Interviewer: How does a binder cover a surface where greasy side chains lie among charges and loop backbone, without stranding polar groups away from water? That is the problem this bacterial CENP-V/GFA domain-containing protein poses for an 84-residue minibinder.

The target is: MSHAGSCFCGAVQIEVSGSPEVMGYCHCRSCRSWSGGPVNAFSLWKPEAVRVTSGGEHLATFEKTPFSQRQYCSKCGGHLMANHPTIGLVDVFAATIPSLDFVPAVHLNYAETVLPMRDGLPKMRDFPAEVGGSGETMAE

The starting binder is: SKNLTPAERRKALVDAQRAFINNLFMFRYLKRLRIALKTAIAEGKGPQSAAESSAELVETERRMKITAPILDELKARIKELEAQ

Predicted starting complex, target first:
């Protein structure tokens, strides 16, 4: 099964295949600053499941750090995805793939939240310990 | 195995989701580490000796073999708990 996604103007088209490894919410300041929203609804995919099907010449990359490579359309500024080399997964913004059924499983960086969400999902203070976080959860 | 109270079900679900996320991120880290170690051995490069990299590779692959079925079991458990 596959899902199509695009930037705001349609110049960059992407396709994701199969199912995401996990979906959730990231509350960190960086995600909020990049997205312009109070939280980022992410879907994490294996890199081989993500394909730019059209308009790759308009896909720009911004690297504030080597640990996150944010990708957007150079024509409209529409944000699409972020590569996370440390864990080898690609965050494709769930909002850019309208046919994907968004079923979140976790909140990351909840210590930085500006929008508390009492949905019963696990609230990680930051990240799992295996990737440099505290491994702690918080009350919702 | 099937008659959890609503509170017990919620706790079991939260515990399973947390365990799944931790093991998923562990597994992804191990996959990347395996690639880096194989590259270092093949190219004769890296901050440690080829013998040290080879030993770490064996351990990395052992941990991946253990973690993969745990992920499958947790995914199935989450689906089961959500169906209640």
């Amino acid at each position: 099964m596959s899902h199509a996604g695009s930037c705001f103007c349609g110049a960059v088209q992407i396709e994701v295949s199969g199912s995401p490894e996990v979906m959730g919410y990231c509350h960190c300041r960086s995600c909020r600053s990049w997205s312009g929203g109070p939280v980022n609804a992410f879907s994490l995919w294996k890199p081989e499941a993500v394909r730019v099907t059209s308009g790759g010449e308009h896909l720009a990359t911004f690297e504030k750090t080597p640990f996150s490579q944010r990708q957007y359309c150079s024509k409209c500024g529409g944000h699409l995805m972020a590569n996370h080399p440390t864990i080898g997964l690609v965050d494709v913004f769930a909002a850019t793939i309208p046919s994907l059924d968004f079923v979140p499983a976790v909140h990351l960086n909840y210590a930085e939240t500006v929008l508390p969400m009492r949905d019963g999902l696990p609230k990680m203070r930051d990240f799992p310990a295996e990737v440099g976080g505290s491994g702690e959860t918080m009350a919702e | 195995s099937k008659n959890l109270t609503p509170a017990e079900r919620r706790k079991a679900l939260v515990d399973a989701q947390r365990a799944f996320i931790n093991n998923l991120f562990m597994f992804r880290y191990l996959k990347r580490l395996r690639i880096a170690l194989k590259t270092a051995i093949a190219e004769g490069k890296g901050p440690q000796s080829a013998a040290e990299s080879s030993a770490e590779l064996v351990e990395t692959e052992r941990r991946m073999k253990i973690t993969a079925p745990i992920l499958d079991e947790l995914k199935a458990r989450i689906k089961e708990l959500e169906a209640q």

Designer: The structures here are computed, so read every effect on binding as a prediction rather than a measurement. Each step modifies the best design so far, the reference, and is compared with it.

Interviewer: What does I21M/R28A do in the binder's first helix?

Designer: Predicted affinity falls. A branched side chain becomes flexible and a long cation becomes a methyl group, but neither design docks reliably, so contacts cannot explain the result.

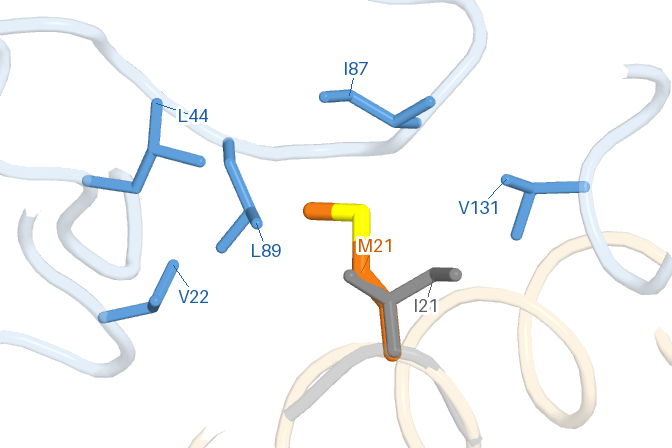
I21M is overlaid near target Val22, Leu44 and Ile87, with the old side chain gray, the new one orange and target residues blue. In every panel, a dashed line is a polar contact in that particular model; the discussion ignores those that don't recur across predictions.

Interviewer: And V14L/I21L/R28W, in the same helix?

Designer: This variant is less likely to bind, by the model. It adds hydrophobic bulk but still has no dependable placement to interpret. The start remains the reference.

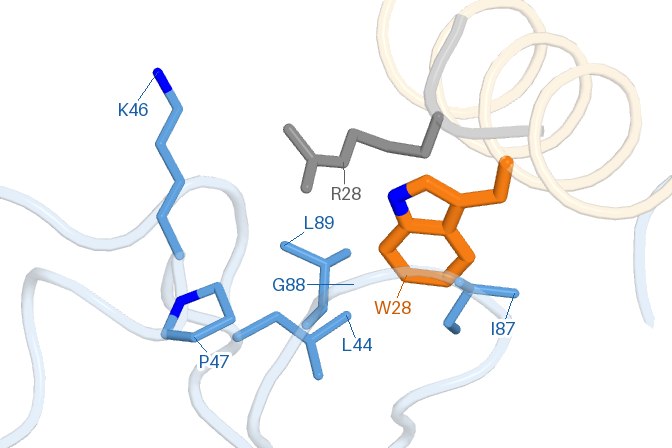
R28W appears beside target Lys46, Ile87 and Leu89.

Interviewer: What about M26K alone?

Designer: Predicted affinity rises, and this becomes the reference. The binder now settles into a defined position, with its first helix on the target and its Lys26 against target Glu130. A cation plausibly suits that acidic neighbor better than methionine, although the modeled contact is packing rather than a salt bridge.

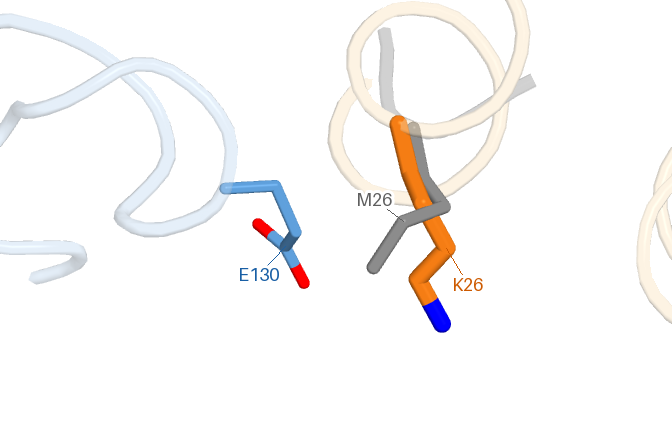
M26K is shown with target Glu130.

Interviewer: With Lys26 in place, how does F25Y/R32I fare?

Designer: Predicted affinity falls sharply. In the reference, binder Phe25 nestles among target Leu44, Ile87, Leu108, Phe127, Pro128 and Val131, while binder Arg32 lies against target Ile87 and Gly88. The variant loses its defined placement. Burying a hydroxyl in that greasy hollow may be costly, but either replacement could be responsible.

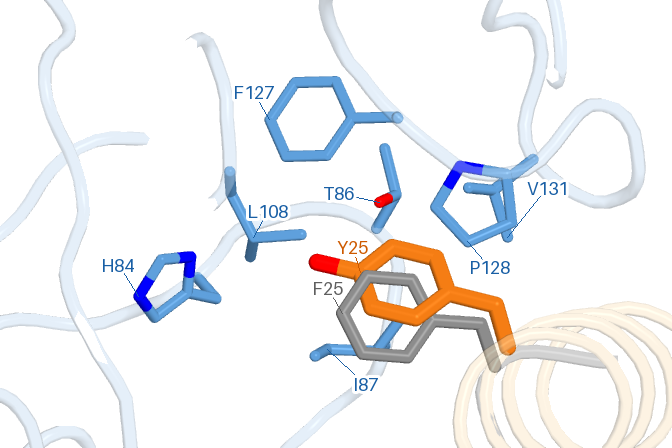
F25Y is overlaid among target Ile87, Leu108, Phe127 and Val131.

Interviewer: What happens with N22Y?

Designer: The model makes binding much less likely. Binder Asn22 only grazes target Met124 and Pro128, and with tyrosine no reliable arrangement emerges. A light contact need not mean there is room for a ring.

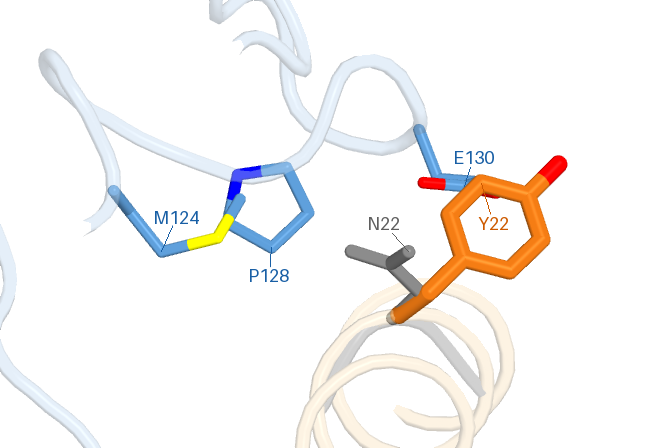
N22Y is superimposed near target Met124, Pro128 and Glu130.

Interviewer: How about Q17D/F20W/R28I?

Designer: Predicted affinity falls, and the docking becomes uncertain. Binder Gln17 normally rests on target Ala105 and Pro122, and binder Phe20 brushes target Glu21 and Val22. Binder Arg28 hydrogen-bonds to the backbone of target Ile87 and Gly88 while leaning on Ile87 and Leu89. Isoleucine's side chain cannot make those bonds, which may account for part of the loss.

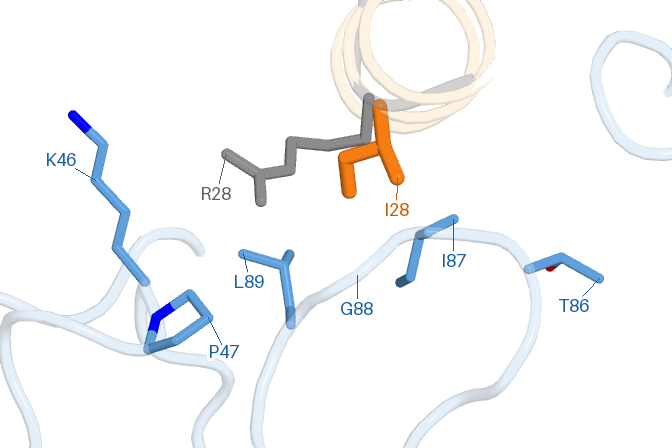
R28I is overlaid beside target Ile87, Gly88 and Leu89.

Interviewer: What follows from V14Y/L24N/F25E?

Designer: A steep fall in predicted affinity, with no trustworthy placement. In the reference, binder Val14 touches target Pro122, and binder Leu24 lies against target Glu21 and Val22. Putting a carboxylate into the nonpolar surroundings of binder Phe25 looks especially expensive, though this step does not isolate it.

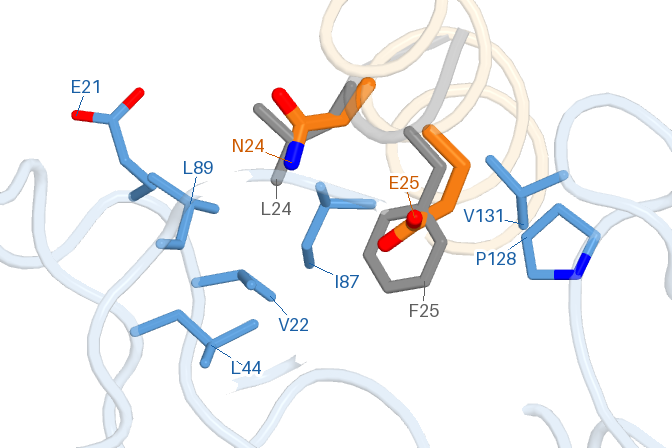
F25E and L24N are overlaid near target Glu21, Val22, Leu44 and Ile87.

Interviewer: And L24Y/F25Q/R28Y?

Designer: By the model, it is far less likely to bind, and its position is unresolved. The binder gives up both the Phe25 ring and the Arg28 group that bonds to target backbone. Aromatic rings at other positions apparently do not compensate.

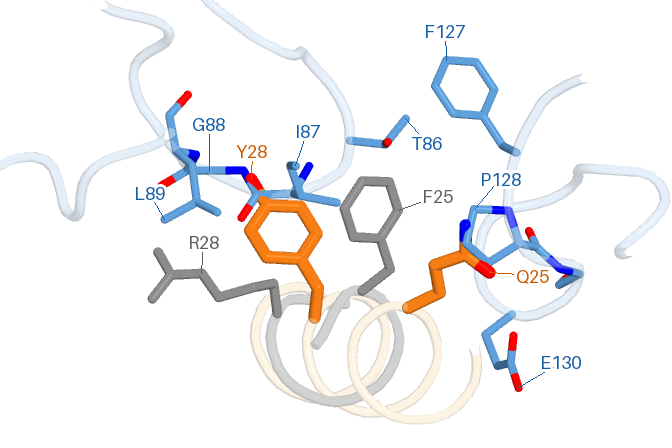
F25Q and R28Y are superimposed near target Ile87, Gly88 and Pro128.

Interviewer: What does V14L/R28K/R32K give?

Designer: Predicted affinity drops a long way, and no clear docking survives, although the charge is unchanged. Both binder arginines contact the target around Ile87 and Gly88. Lysine lacks their flat guanidinium group with its several hydrogen-bond donors, which could matter at position 28, but the replacements cannot be separated.

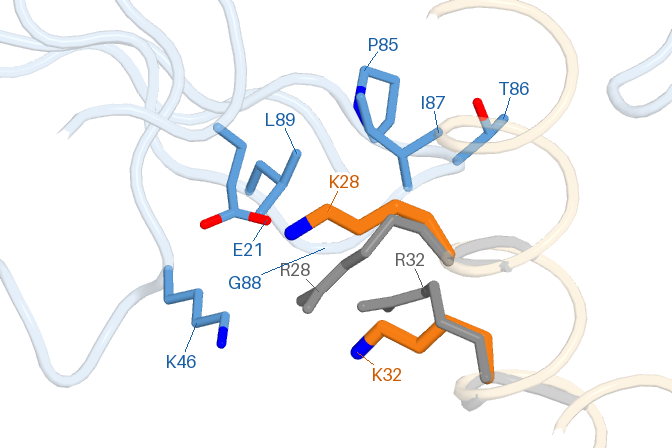
R28K and R32K are overlaid along target Pro85 through Leu89.

Interviewer: Where does F20Y/R28P/E82D land?

Designer: Far below the reference in predicted affinity, without a reliable placement. Proline removes the hydrogen bonds of binder Arg28 and tends to disrupt helices, making it the main suspect. Binder Phe20 has only a glancing contact, and Glu82, in the second helix, has no consistent one.

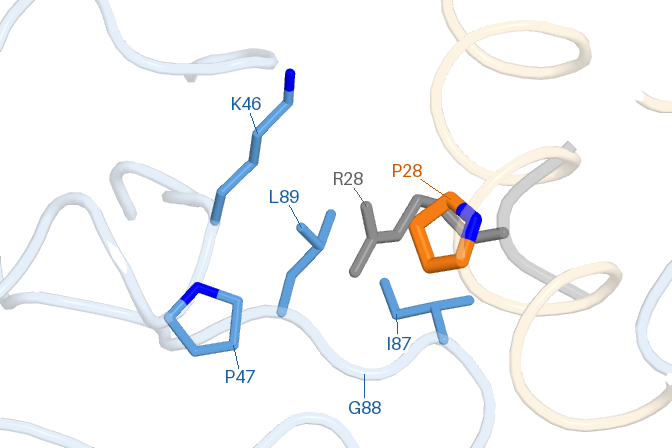
R28P is superimposed beside target Ile87, Gly88 and Leu89.

Interviewer: What is the effect of V14M/L24F?

Designer: Binding becomes much less likely in the model. Both replacements stay hydrophobic, yet the packing against target Pro122, Glu21 and Val22 gives way to uncertain docking. Size or shape may be at fault.

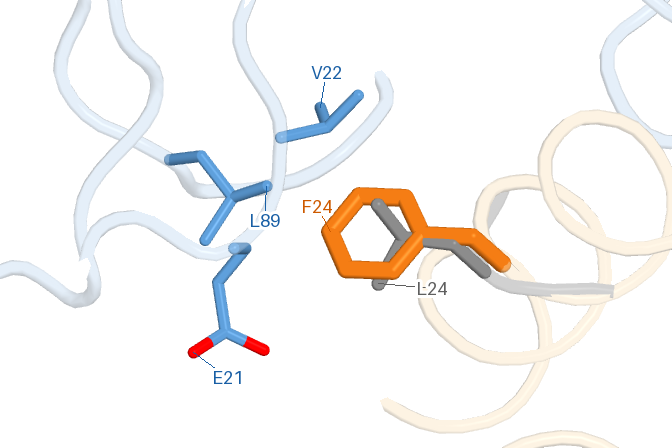
L24F is overlaid near target Glu21, Val22 and Leu89.

Interviewer: And R18N on its own?

Designer: Predicted affinity falls heavily. Binder Arg18 reaches target Thr137, whereas the asparagine variant cannot be placed with confidence. A short polar side chain probably lacks the packing surface that arginine's hydrocarbon stem supplies.

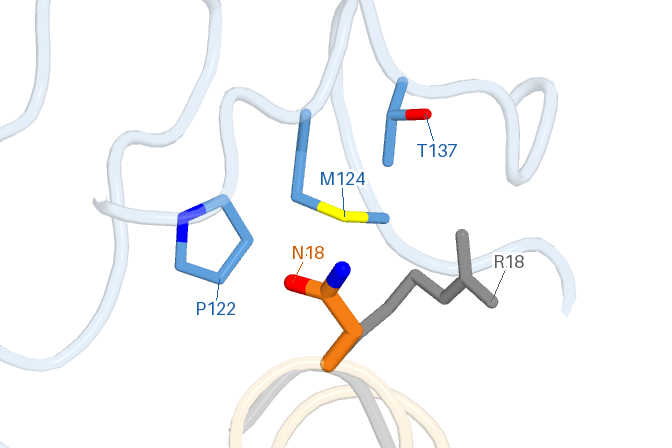
R18N is superimposed near target Pro122, Met124 and Thr137.

Interviewer: How does R32Q/M64I compare?

Designer: Predicted affinity rises greatly, and both replacements join Lys26 in the reference. Binder Gln32 keeps arginine's contacts with target Ile87 and Gly88, adds Thr86, and hydrogen-bonds to the backbone of Pro85. Its shorter, neutral amide seems well matched to this loop. Binder position 64, in the second helix, makes no lasting target contact before or after, so glutamine is the likelier cause, though that is unproven.

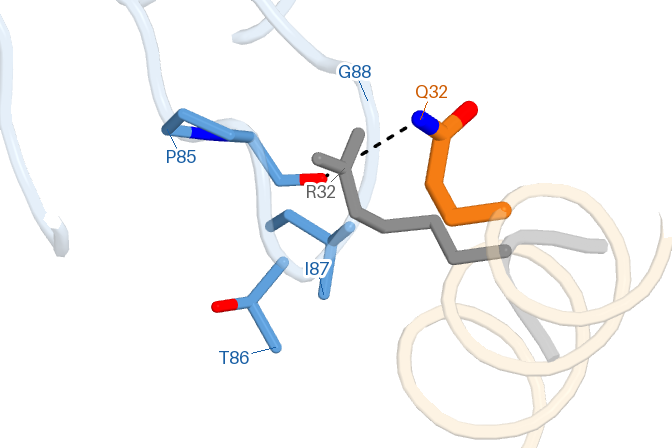
R32Q appears with target Pro85, Thr86, Ile87 and Gly88.

Interviewer: From there, what does V14R/R18L/R63E do?

Designer: The design is more likely to bind, by the model, and all three carry forward. Binder Leu18 retains target Thr137 and adds Pro122 and Met124, plausibly good partners for an aliphatic side chain. Binder position 14 shifts from target Pro122 to Gly120 and Leu121. Position 63, in the binder's second helix, has no steady contact either way. This step alone cannot divide the credit.

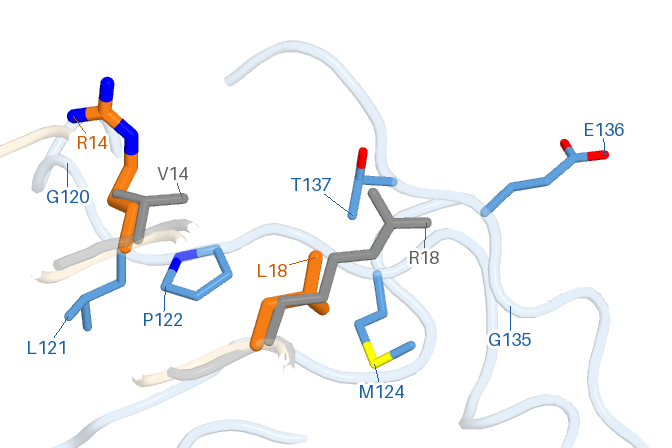
R18L and V14R are shown with target Gly120, Leu121, Pro122, Met124 and Thr137.

Interviewer: What about F25Y/K26A/R28P?

Designer: Predicted affinity plunges, and the placement becomes unreliable. The binder brings a hydroxyl to the hydrophobic hollow, gives up the lysine beside target Glu130, and swaps a backbone-binding arginine for a helix breaker. Any of these could contribute.

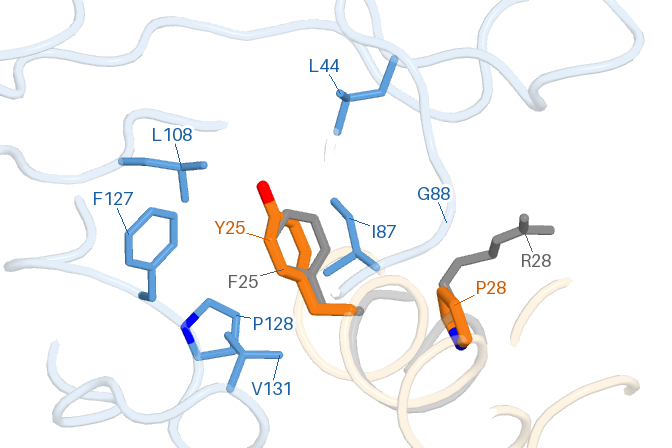
F25Y and R28P appear near target Leu44, Ile87, Gly88 and Pro128.

Interviewer: And F25E/Q32E?

Designer: The model rates it far less likely to bind and finds no convincing arrangement. A charge replaces the binder's buried ring. At position 32, glutamate keeps glutamine's shape but cannot ordinarily donate a hydrogen bond to the carbonyl of target Pro85. Both are plausible costs.

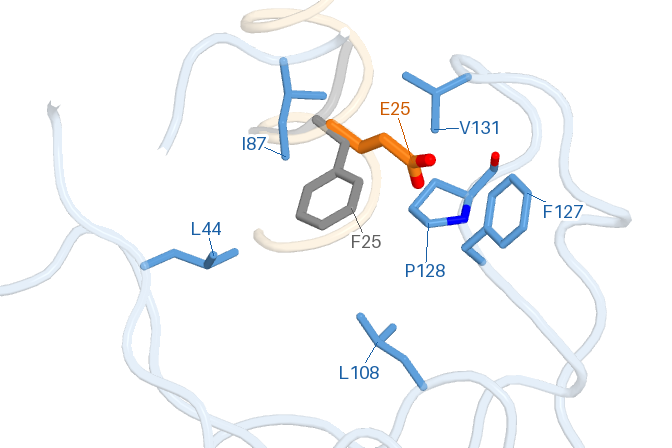
F25E is overlaid among target Leu44, Ile87, Leu108 and Val131.

Interviewer: What comes of L24Y/Q32W?

Designer: A large fall in predicted affinity. Binder Tyr24 keeps leucine's contacts and gains a hydrogen bond to target Glu21. However, binder Trp32 touches only target Thr86, losing Ile87, Gly88 and the Pro85 bond. Binder Phe20 also leaves target Val22, and binder Arg28 comes near the like charge of target Lys46. The larger rings may shift the helix, costing more than the new bond repays.

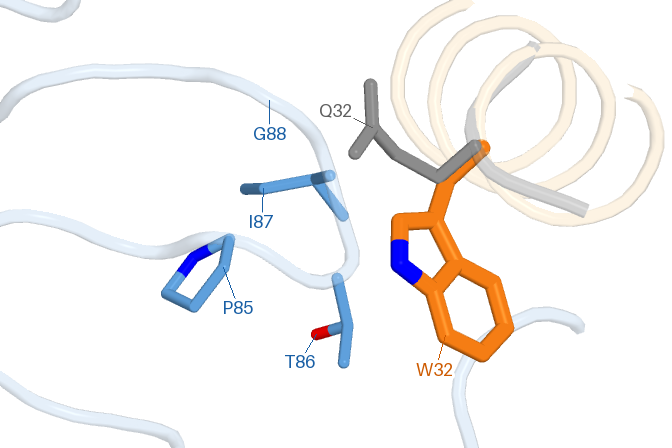
Q32W is shown beside target Pro85, Thr86, Ile87 and Gly88.

Interviewer: What does E63R do?

Designer: Predicted affinity is essentially unchanged, and the reference keeps Glu63. Neither side chain consistently meets the target. Because this reverses R63E alone, the earlier gain probably belongs to V14R, R18L or both.

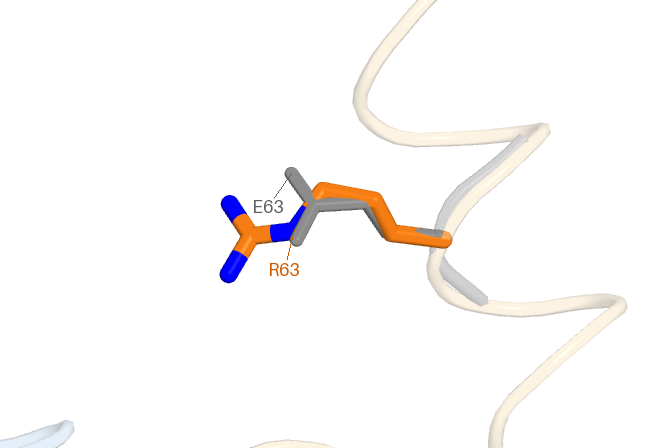
E63R is shown with no target residue close enough to draw.

Interviewer: Which design ranks best overall?

Designer: The one carrying V14R/R18L/M26K/R32Q/R63E/M64I, with predicted affinity far above the start.

Its sequence is: SKNLTPAERRKALRDAQLAFINNLFKFRYLKQLRIALKTAIAEGKGPQSAAESSAELVETEREIKITAPILDELKARIKELEAQ

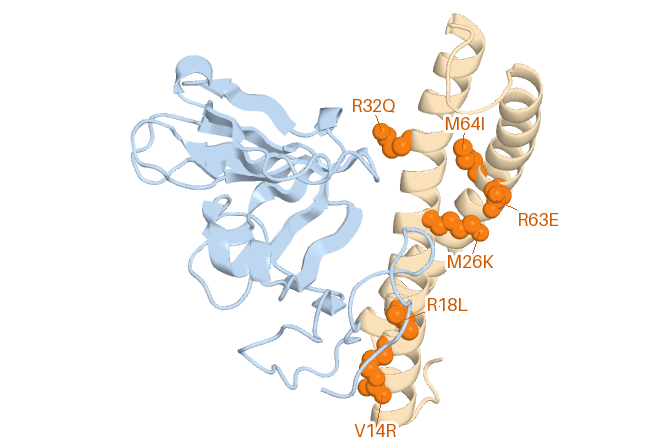
The final complex shows the target in pale blue and the binder in pale orange, with side chains that differ from the start as orange spheres.

Interviewer: So what does this target want from a binder?

Designer: The predictions favor a helix with a nonpolar center and polar groups that reach target backbone. Binder Phe25 fills the hollow lined by target Leu44, Ile87, Leu108, Pro128 and Val131. Binder Phe20, Ile21 and Leu24 gather around target Val22, while binder Tyr29 covers target Thr86 and Val131.

At one end, the favored hydrogen-bond donors are binder Arg28 and Gln32, addressing the backbone of target Pro85, Ile87 and Gly88. At the other, binder Arg14, Gln17 and Leu18 offer enough reach and hydrocarbon surface to lie along target Gly120 to Met124. Binder Lys26 supplies a cation beside target Glu130.

The predictions argue against a bulky ring at binder position 22 or a short polar residue at 18. With less certainty, because those replacements come in groups, they also disfavor polar groups at 25, aromatic rings at 24 or 32, an acid at 32, and giving up arginine at 28, even for lysine.